User: The target is a protein from Anaerocolumna, annotated as a domain of unknown function (DUF), and this sequence may be only part of it: MKEEIGFKELEKNIETTIYEGILKLGYNPDEALSIYYDLDLLNYLLQKDFIHNIQCLDHLQEFITYVNPRLYNIDILLEKGRFKFTVPKEGIAYIYKENQNNNFLTELIKLVKTHNFTLEDVLAVFGHYSNEFVCEEMNNSEFQYVIYFKDSNIDKFKYCFSFDEMGGYYHRLLDYSFNRIMEE

The starting design is a 63-residue minibinder: MTKKELIREIRKYLYRYGGSNAENISGLNLDEYDEDELEDILEAFQTVTDTESFKETLAAILQ

Predicted complex (target, then binder):
């Protein structure tokens, strides 16, 4: 049961990461997709303390079986110090179908694909889903604003926005990843 | 430009077109490249104007 909690968190992260990518890059039903994780993020998601990549890779063989009914036969390789997760086209189709009701992320990404959106446009999207969201201006070289819902049940990620002469962009972070950036 | 500055500029294209975990999705490991290689990568991305040109450019870099 403890392993299932970590496996559920990792599966959820894979699915939402791929879904965000599909929305930005376009859905292609004939292609597998890959995503990369480092050991520290995997330890965080799995609730493990592996020191060596190979220990984590061995553990992840159980994860492959765990997700098979939903993501089909995923492939996991170590590639230059990172874990490459490849989800076959059937698993991608599952992710695309099962996330159609994620209206917030869909609406946000439709906005950001315009490339000339404003902070006001972003705040309007958040406001469609809650009147209790946070927007903080940051004074650092990595991003200008962090925006998130106070109610993590709506969406648990922090959205770090920047605007420059090319337009706006964001990166979407788990609290773990956000805290690592802020400590640097 | 320094290596750190080059990586930061390249990441703007990854986040803009490829998603929040774009390095994780793209397969680029920017720390593997030296400054000359990063300059070439940034120059390639500077021609990107849309999702399709981003995908083509990324595929070319990863070959």
């Amino acid at each position: 049961m403890k392993e299932e909690i970590g496996f559920k968190e990792l599966e959820k992260n894979i699915e939402t990461t791929i879904y965000e990518g599909i929305l930005k890059l376009g859905y292609n039903p004939d292609e597998a997709l890959s995503i990369y994780y480092d050991l520290d993020l995997l330890n965080y998601l799995l609730q493990k303390d592996f020191i060596h990549n190979i220990q984590c890779l061995d553990h992840l063989q159980e994860f492959i079986t765990y997700v098979n009914p939903r993501l089909y036969n995923i492939d996991i390789l170590l590639e230059k110090g990172r874990f490459k997760f490849t989800v076959p086209k059937e698993g991608i189709a599952y992710i695309y179908k099962e996330n159609q009701n994620n209206n917030f992320l869909t609406e946000l990404i439709k906005l950001v694909k315009t490339h000339n959106f404003t902070l006001e446009d972003v705040l309007a999207v958040f406001g469609h889903y809650s009147n209790e969201f946070v927007c903080e201006e940051m004074n650092n070289s990595e991003f200008q604003y962090v925006i998130y819902f106070k109610d993590s049940n709506i969406d648990k990620f922090k959205y770090c926005f920047s605007f420059d002469e090319m337009g706006g962009y964001y990166h979407r972070l788990l609290d773990y990843s956000f805290n690592r950036i802020m400590e640097e | 430009m320094t290596k750190k500055e080059l990586i930061r500029e390249i990441r703007k294209y990854l986040y803009r077109y490829g998603g929040s975990n774009a390095e994780n999705i793209s397969g680029l490991n920017l720390d593997e490249y030296d400054e000359d290689e990063l300059e070439d990568i940034l120059e390639a991305f500077q021609t990107v104007t849309d999702t399709e040109s981003f995908k083509e450019t990324l595929a070319a870099i990863l070959q």

How does it sit on the target?

Reply: All structures and binding effects here are computed, and it would take experiments to confirm them. The binder's first helix lays K12, Y13, Y15 and R16 against the target's M166 to H171 stretch, and its loop residue S20 reaches target E20, H171 and R172. In the second helix, binder N24 hydrogen-bonds to the backbone of target Y36, while binder I25 rests on target T17 and I35. Binder G27 and N29 meet target R82, and T51, F54 and K55 in the binder's fourth helix gather around target L25.

User: What does the first round, L28I, do?

Reply: Predicted binding is essentially unchanged. Either side chain at this loop position only grazes target R82, so moving the branch point probably matters little. The starting design remains the current lead.

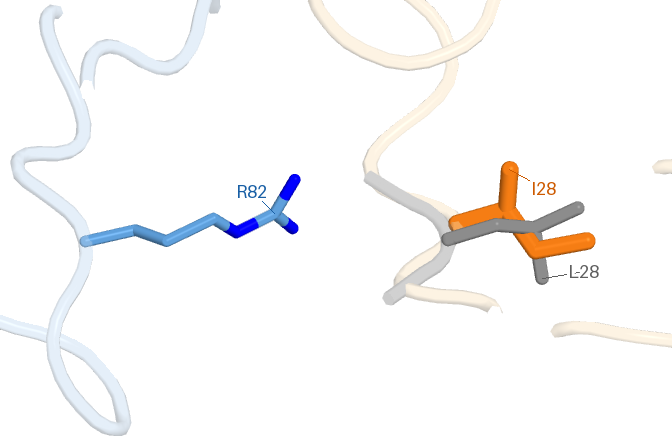
L28I beside target R82, with the old side chain in gray, the new one in orange and target residues in blue. Throughout, dashed lines are the polar contacts of just the one model drawn; some don't hold up in repeat predictions, and the text doesn't count them.

User: And N24Q, in the second helix?

Reply: It is predicted to stabilize the complex and becomes the current lead. Glutamine keeps the hydrogen bonds to the backbone of target Y36, but packs against target I35 in place of Y36, perhaps through its extra methylene. Elsewhere, the backbone of binder R16 gains a hydrogen bond to target K24, while binder S20 loses its backbone bond to target E20 and binder I25 slips off target I35. With so many shifts, the cause is hard to isolate.

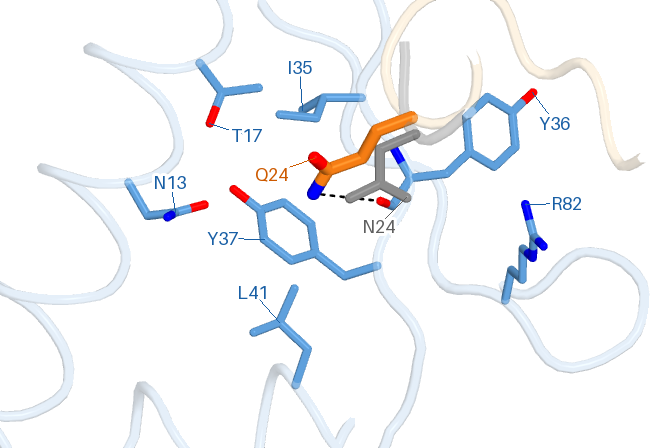
N24Q with target T17, I35, Y36 and Y37.

User: What about Y13N, in the first helix?

Reply: The predicted effect is neutral, and the current lead keeps Y13. Tyrosine leans on target M166, whereas asparagine finds no lasting partner, which suggests that this ring contact contributes little.

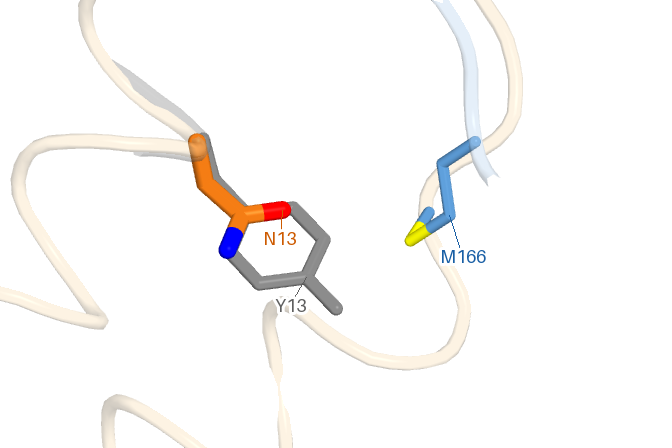
Y13N near target M166.

User: Suppose the side chain at binder position 24 is removed, with Q24G.

Reply: Binding is predicted to stay about level, so Q24 stays. Glycine gives up the hydrogen bonds to target Y36 and the packing on target I35. Other contacts may compensate: binder N21 picks up I35, and the backbone of binder S20 regains target E20. Glutamine's particular contacts therefore seem replaceable.

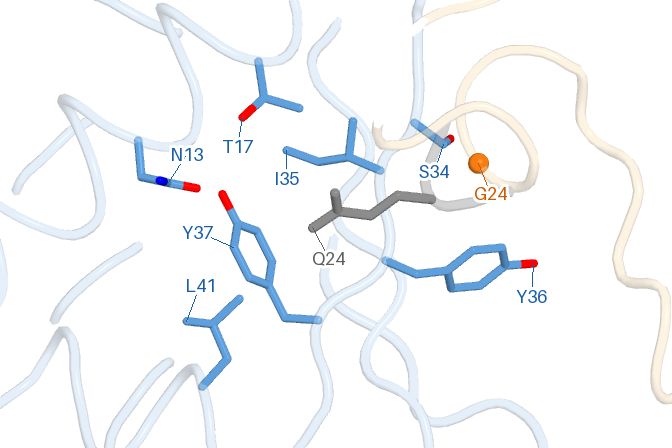
Q24G with target S34, I35 and Y36.

User: How does S20R fare, in the loop after the first helix?

Reply: Predicted binding is weaker, and the change is dropped. Serine hydrogen-bonds to target E20 and the backbone of target R172, nestling against H171 and R172. Arginine loses all this and lies against target L173 instead, probably because it is too long for the space. A salt bridge from binder R8 to target E142 also disappears.

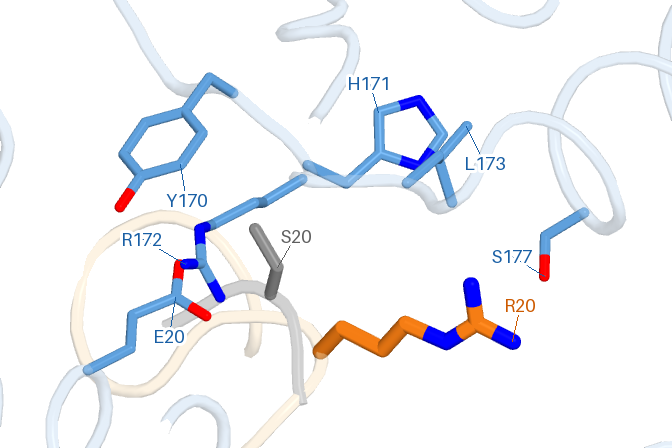
S20R among target E20, H171, R172 and L173.

User: What comes of I25L, in the second helix?

Reply: This design is expected to be a stronger binder and takes over as the current lead. Isoleucine here packs only on target T17, while leucine also reaches target I18 and I35. Branching one carbon farther out seems to fit the hydrophobic patch between the target's helix and strand more closely.

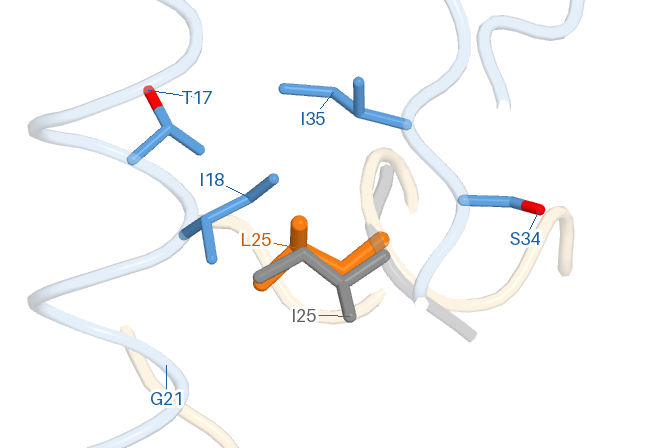
I25L with target T17, I18 and I35.

User: The next round combines K12V and N21S. What happens?

Reply: The predicted effect is positive, and both enter the current lead. Binder V12 packs on target Y169 as lysine did, without the charge or flexibility. In the loop, binder S21 only brushes target T17, where asparagine packed against it. Some contacts vanish, including binder Y13 on target M166, so the contacts do not explain the gain, and neither change can be credited alone.

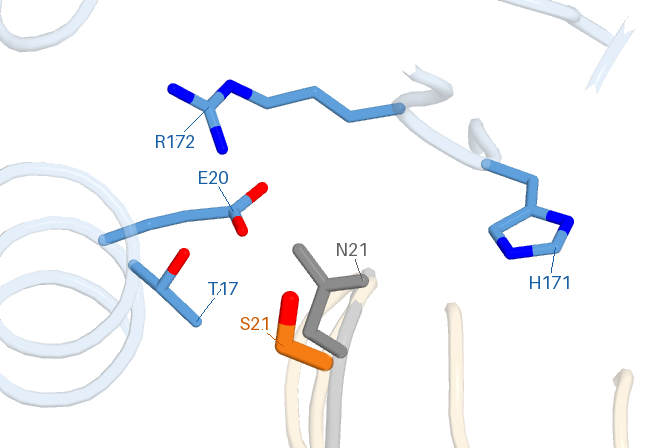
N21S near target T17 and E20.

User: And S20Y?

Reply: It is predicted to destabilize the complex severely, so S20 is retained. Tyrosine packs on target T17 and R172, and its backbone bonds to target E20 and H171. However, serine's hydrogen bond to the R172 backbone and its packing on target Y170 and H171 are gone. The ring probably cannot sit where the small hydroxyl does.

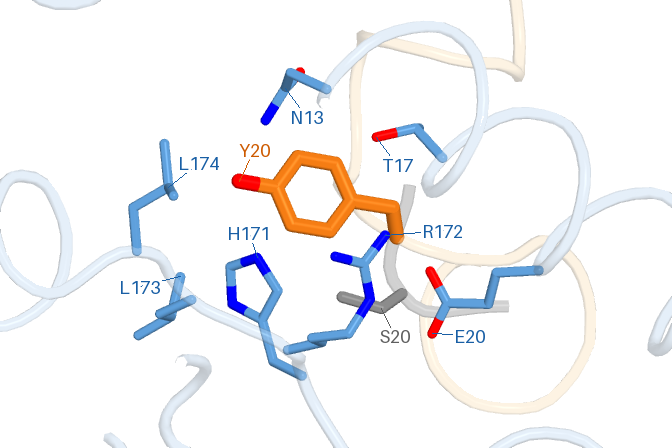
S20Y among target T17, E20, H171 and R172.

User: What about G18L, in the first helix, together with L25W?

Reply: Predicted binding is much weaker, and neither is kept. Binder L18 presses on target L25, which glycine hardly touched. Binder W25 adds packing on target G21 and L33 and a hydrogen bond to the target's T17 backbone. Meanwhile, binder F54 loses target L25 and binder Q24 loses target I35. The added bulk may push neighbors out of place, though this round cannot say which change is responsible.

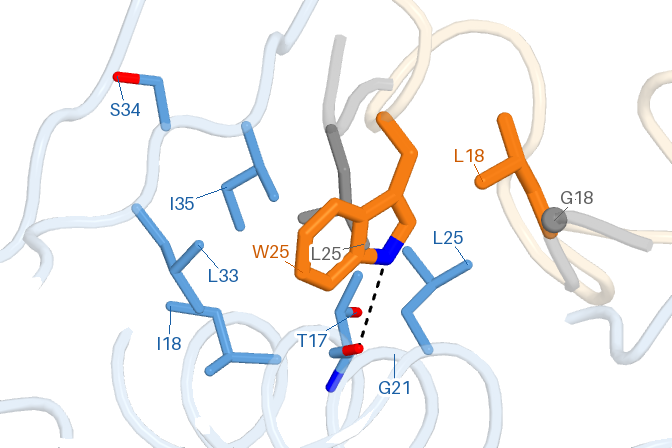
G18L and L25W with target T17, I18, G21, L25, L33 and I35.

User: What does S26A do, in the second helix?

Reply: Its predicted effect is negative, so the current lead keeps serine. Both residues make only glancing contact with target Y36, leaving the result unexplained by the interface. The hydroxyl might support the binder's own shape, but that is a guess.

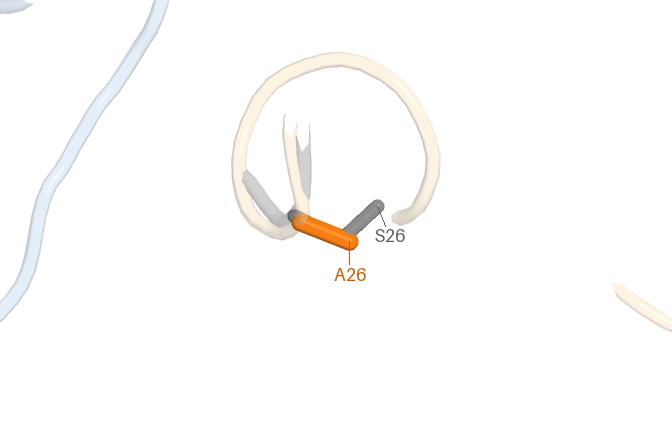
S26A, with no target residue close enough to be drawn.

User: How do Y15D and S21G do together?

Reply: The pair is predicted to stabilize the complex and joins the current lead. Binder D15 keeps tyrosine's hydrogen bond and packing with target H171, trades target Y169 for Y170, and bonds through its backbone to target K24. A carboxylate may suit these histidine and lysine neighbors. Binder G21, like serine, barely meets the target, though glycine could ease the loop's turn. Binder K4 also gains a salt bridge to target E184, and the backbone of binder S20 bonds to target E20. The two changes' shares cannot be separated.

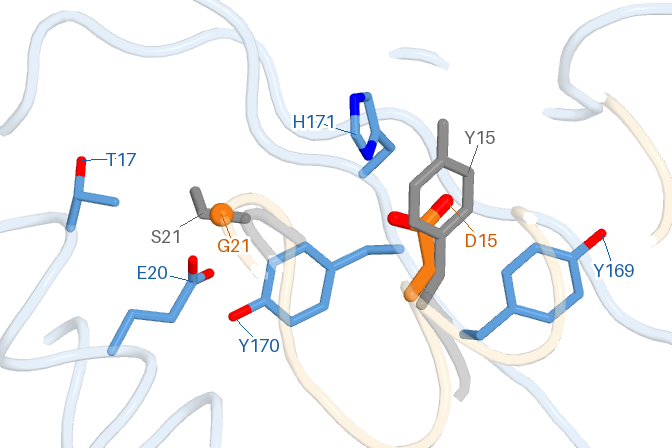
Y15D and S21G with target T17, E20, Y169, Y170 and H171.

User: What about G18Q on its own?

Reply: The design is expected to be a far weaker binder, and glycine stays. Binder G18 lightly touches target G21, K24 and L25. Glutamine packs against that leucine, and the backbone bond from binder R16 to target K24 is lost. A side chain here plausibly holds the two helices apart.

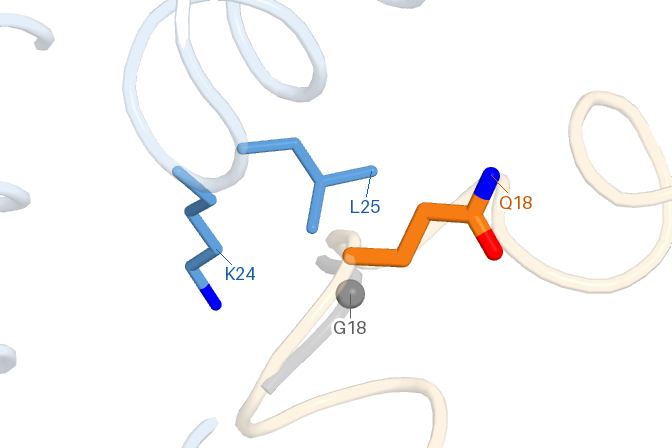
G18Q beside target K24 and L25.

User: And S20Q?

Reply: The predicted effect is strongly negative, so it is set aside. Glutamine hydrogen-bonds to target H171 but loses the bond to the target's R172 backbone, and binder L25 comes off target T17. Arginine and tyrosine forfeit that same R172 bond, suggesting that the site needs a short polar side chain.

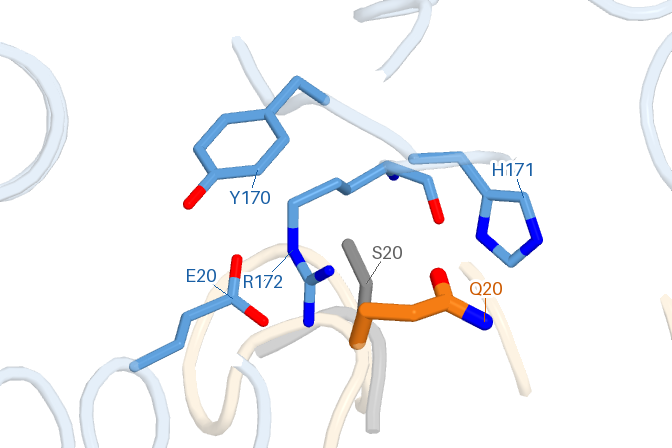
S20Q among target E20, Y170, H171 and R172.

User: What happens with K4N and R16W, both in the first helix?

Reply: Together they are predicted to destabilize the complex greatly, and the current lead stands. Binder N4 loses the salt bridge to target E184. Binder W16 keeps target K24 and Y169 and engages target H115, but gives up arginine's salt bridge to target D164, its packing on M166 and its hydrogen bond to the G167 backbone. Losing positive charges opposite acidic residues is a likely cause, though either change could dominate.

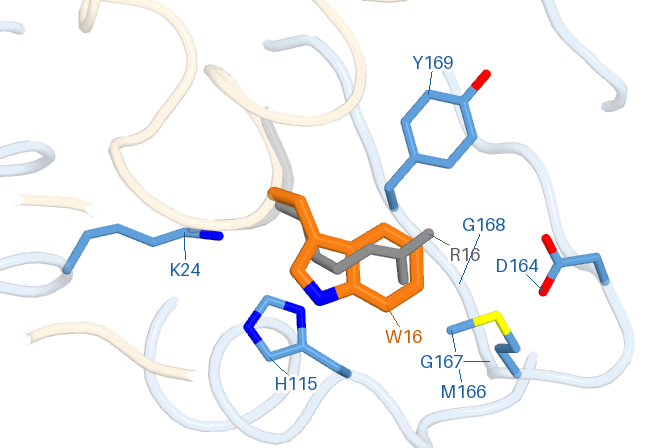
R16W with target K24, H115, D164, M166, G167 and Y169.

User: What about R8N, in the same helix?

Reply: Little change in binding is predicted, and R8 remains. Arginine hydrogen-bonds to target S141 and packs on S141 and E142, whereas asparagine only skims E142. These contacts at the edge of the interface may be worth little, since water can satisfy the same groups.

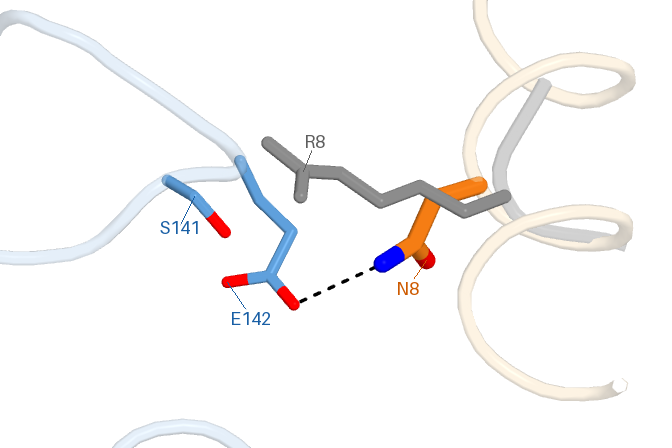
R8N near target S141 and E142.

User: And R16Q with T51V, in the fourth helix?

Reply: Predicted binding is far weaker, so both are discarded. Binder V51 packs on target L25 just as threonine does. Binder Q16 turns to target H115 and loses target D164, M166, G167 and Y169, while binder D15 comes off target Y170. The resemblance to the R16W round points to the missing arginine, although neither round changes it alone.

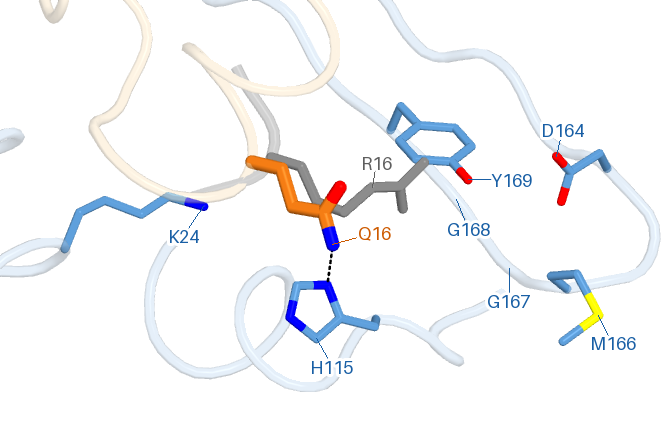
R16Q with target K24, H115, D164, M166, G167 and Y169.

User: How about G27T, in a loop, with K55M, in the fourth helix?

Reply: The predicted effect is strongly negative, and the model cannot place this binder reliably, so its new contacts are unknown. In the current lead, which stays, the backbone of binder G27 bonds to target R82, and binder K55 packs on target L25 and bonds to its backbone. Threonine might strain the loop, and methionine's side chain cannot donate that hydrogen bond, but both explanations are tentative.

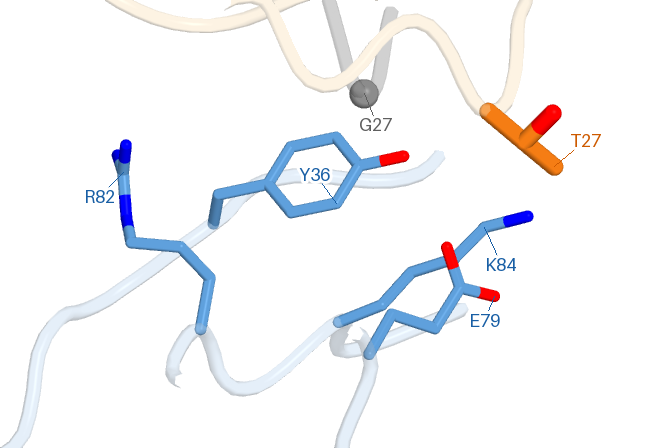
G27T with target Y36, E79, R82 and K84.

User: What does G18R do?

Reply: It is expected to make a much weaker binder and is not adopted. Like glutamine, arginine packs on target L25 while the backbone bond from binder R16 to target K24 disappears. Similar results from different side chains suggest a lack of room.

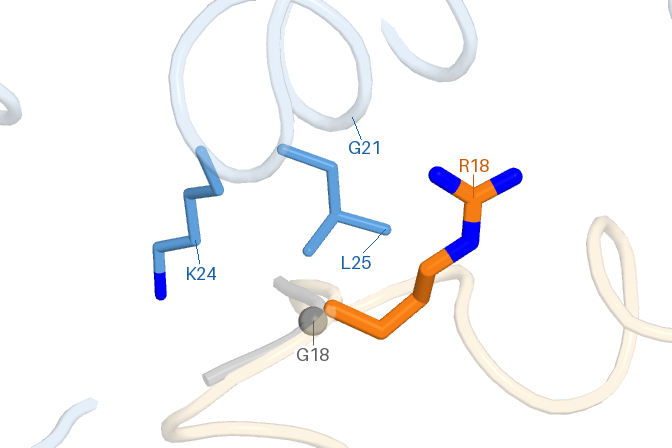
G18R beside target G21, K24 and L25.

User: Which design comes out best overall?

Reply: The one carrying K12V, Y15D, N24Q, I25L and glycine at position 21, reached through serine. Its interface is modelled with confidence, and its predicted binding is far stronger than the starting design's.

Its sequence is: MTKKELIREIRVYLDRYGGSGAEQLSGLNLDEYDEDELEDILEAFQTVTDTESFKETLAAILQ

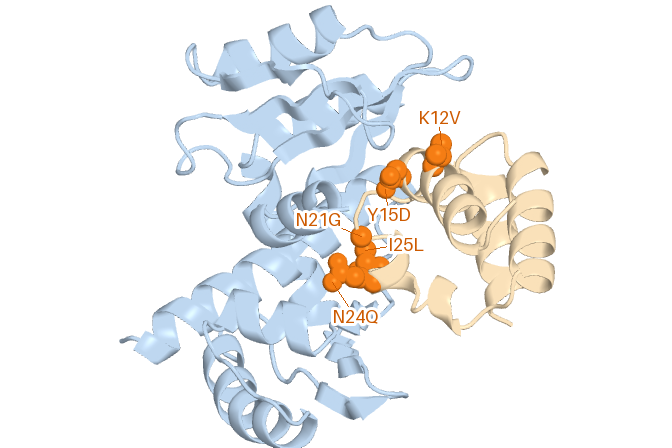
The final complex, with the target in pale blue, the binder in pale orange and side chains that differ from the start as orange spheres.

User: So what does this target want from a binder?

Reply: The predictions favor a close fit around the binder's first helix and the following loop. They favor glycine at binder position 18, facing the target's helix, and serine at 20, bonding to the target's R172 backbone. Arginine at binder position 16 appears important for reaching target D164 and G167, and leucine at 25 suits the patch of target T17, I18 and I35.

Binder V12 on target Y169, D15 at target H171 and G21 in the loop are favored too, though only as parts of paired changes. Glutamine or glycine serves at binder position 24, and serine is preferred over alanine at 26. Binder G27 at target R82, and T51, F54 and K55 around target L25, complete the interface, with their individual worth untested. Binder positions 8, 13 and 28 tolerate the substitutions tried.

The predictions argue against bulk at binder positions 18 and 20 and, less directly, against replacing R16. An added contact is a poor trade when it displaces a well-placed hydrogen bond.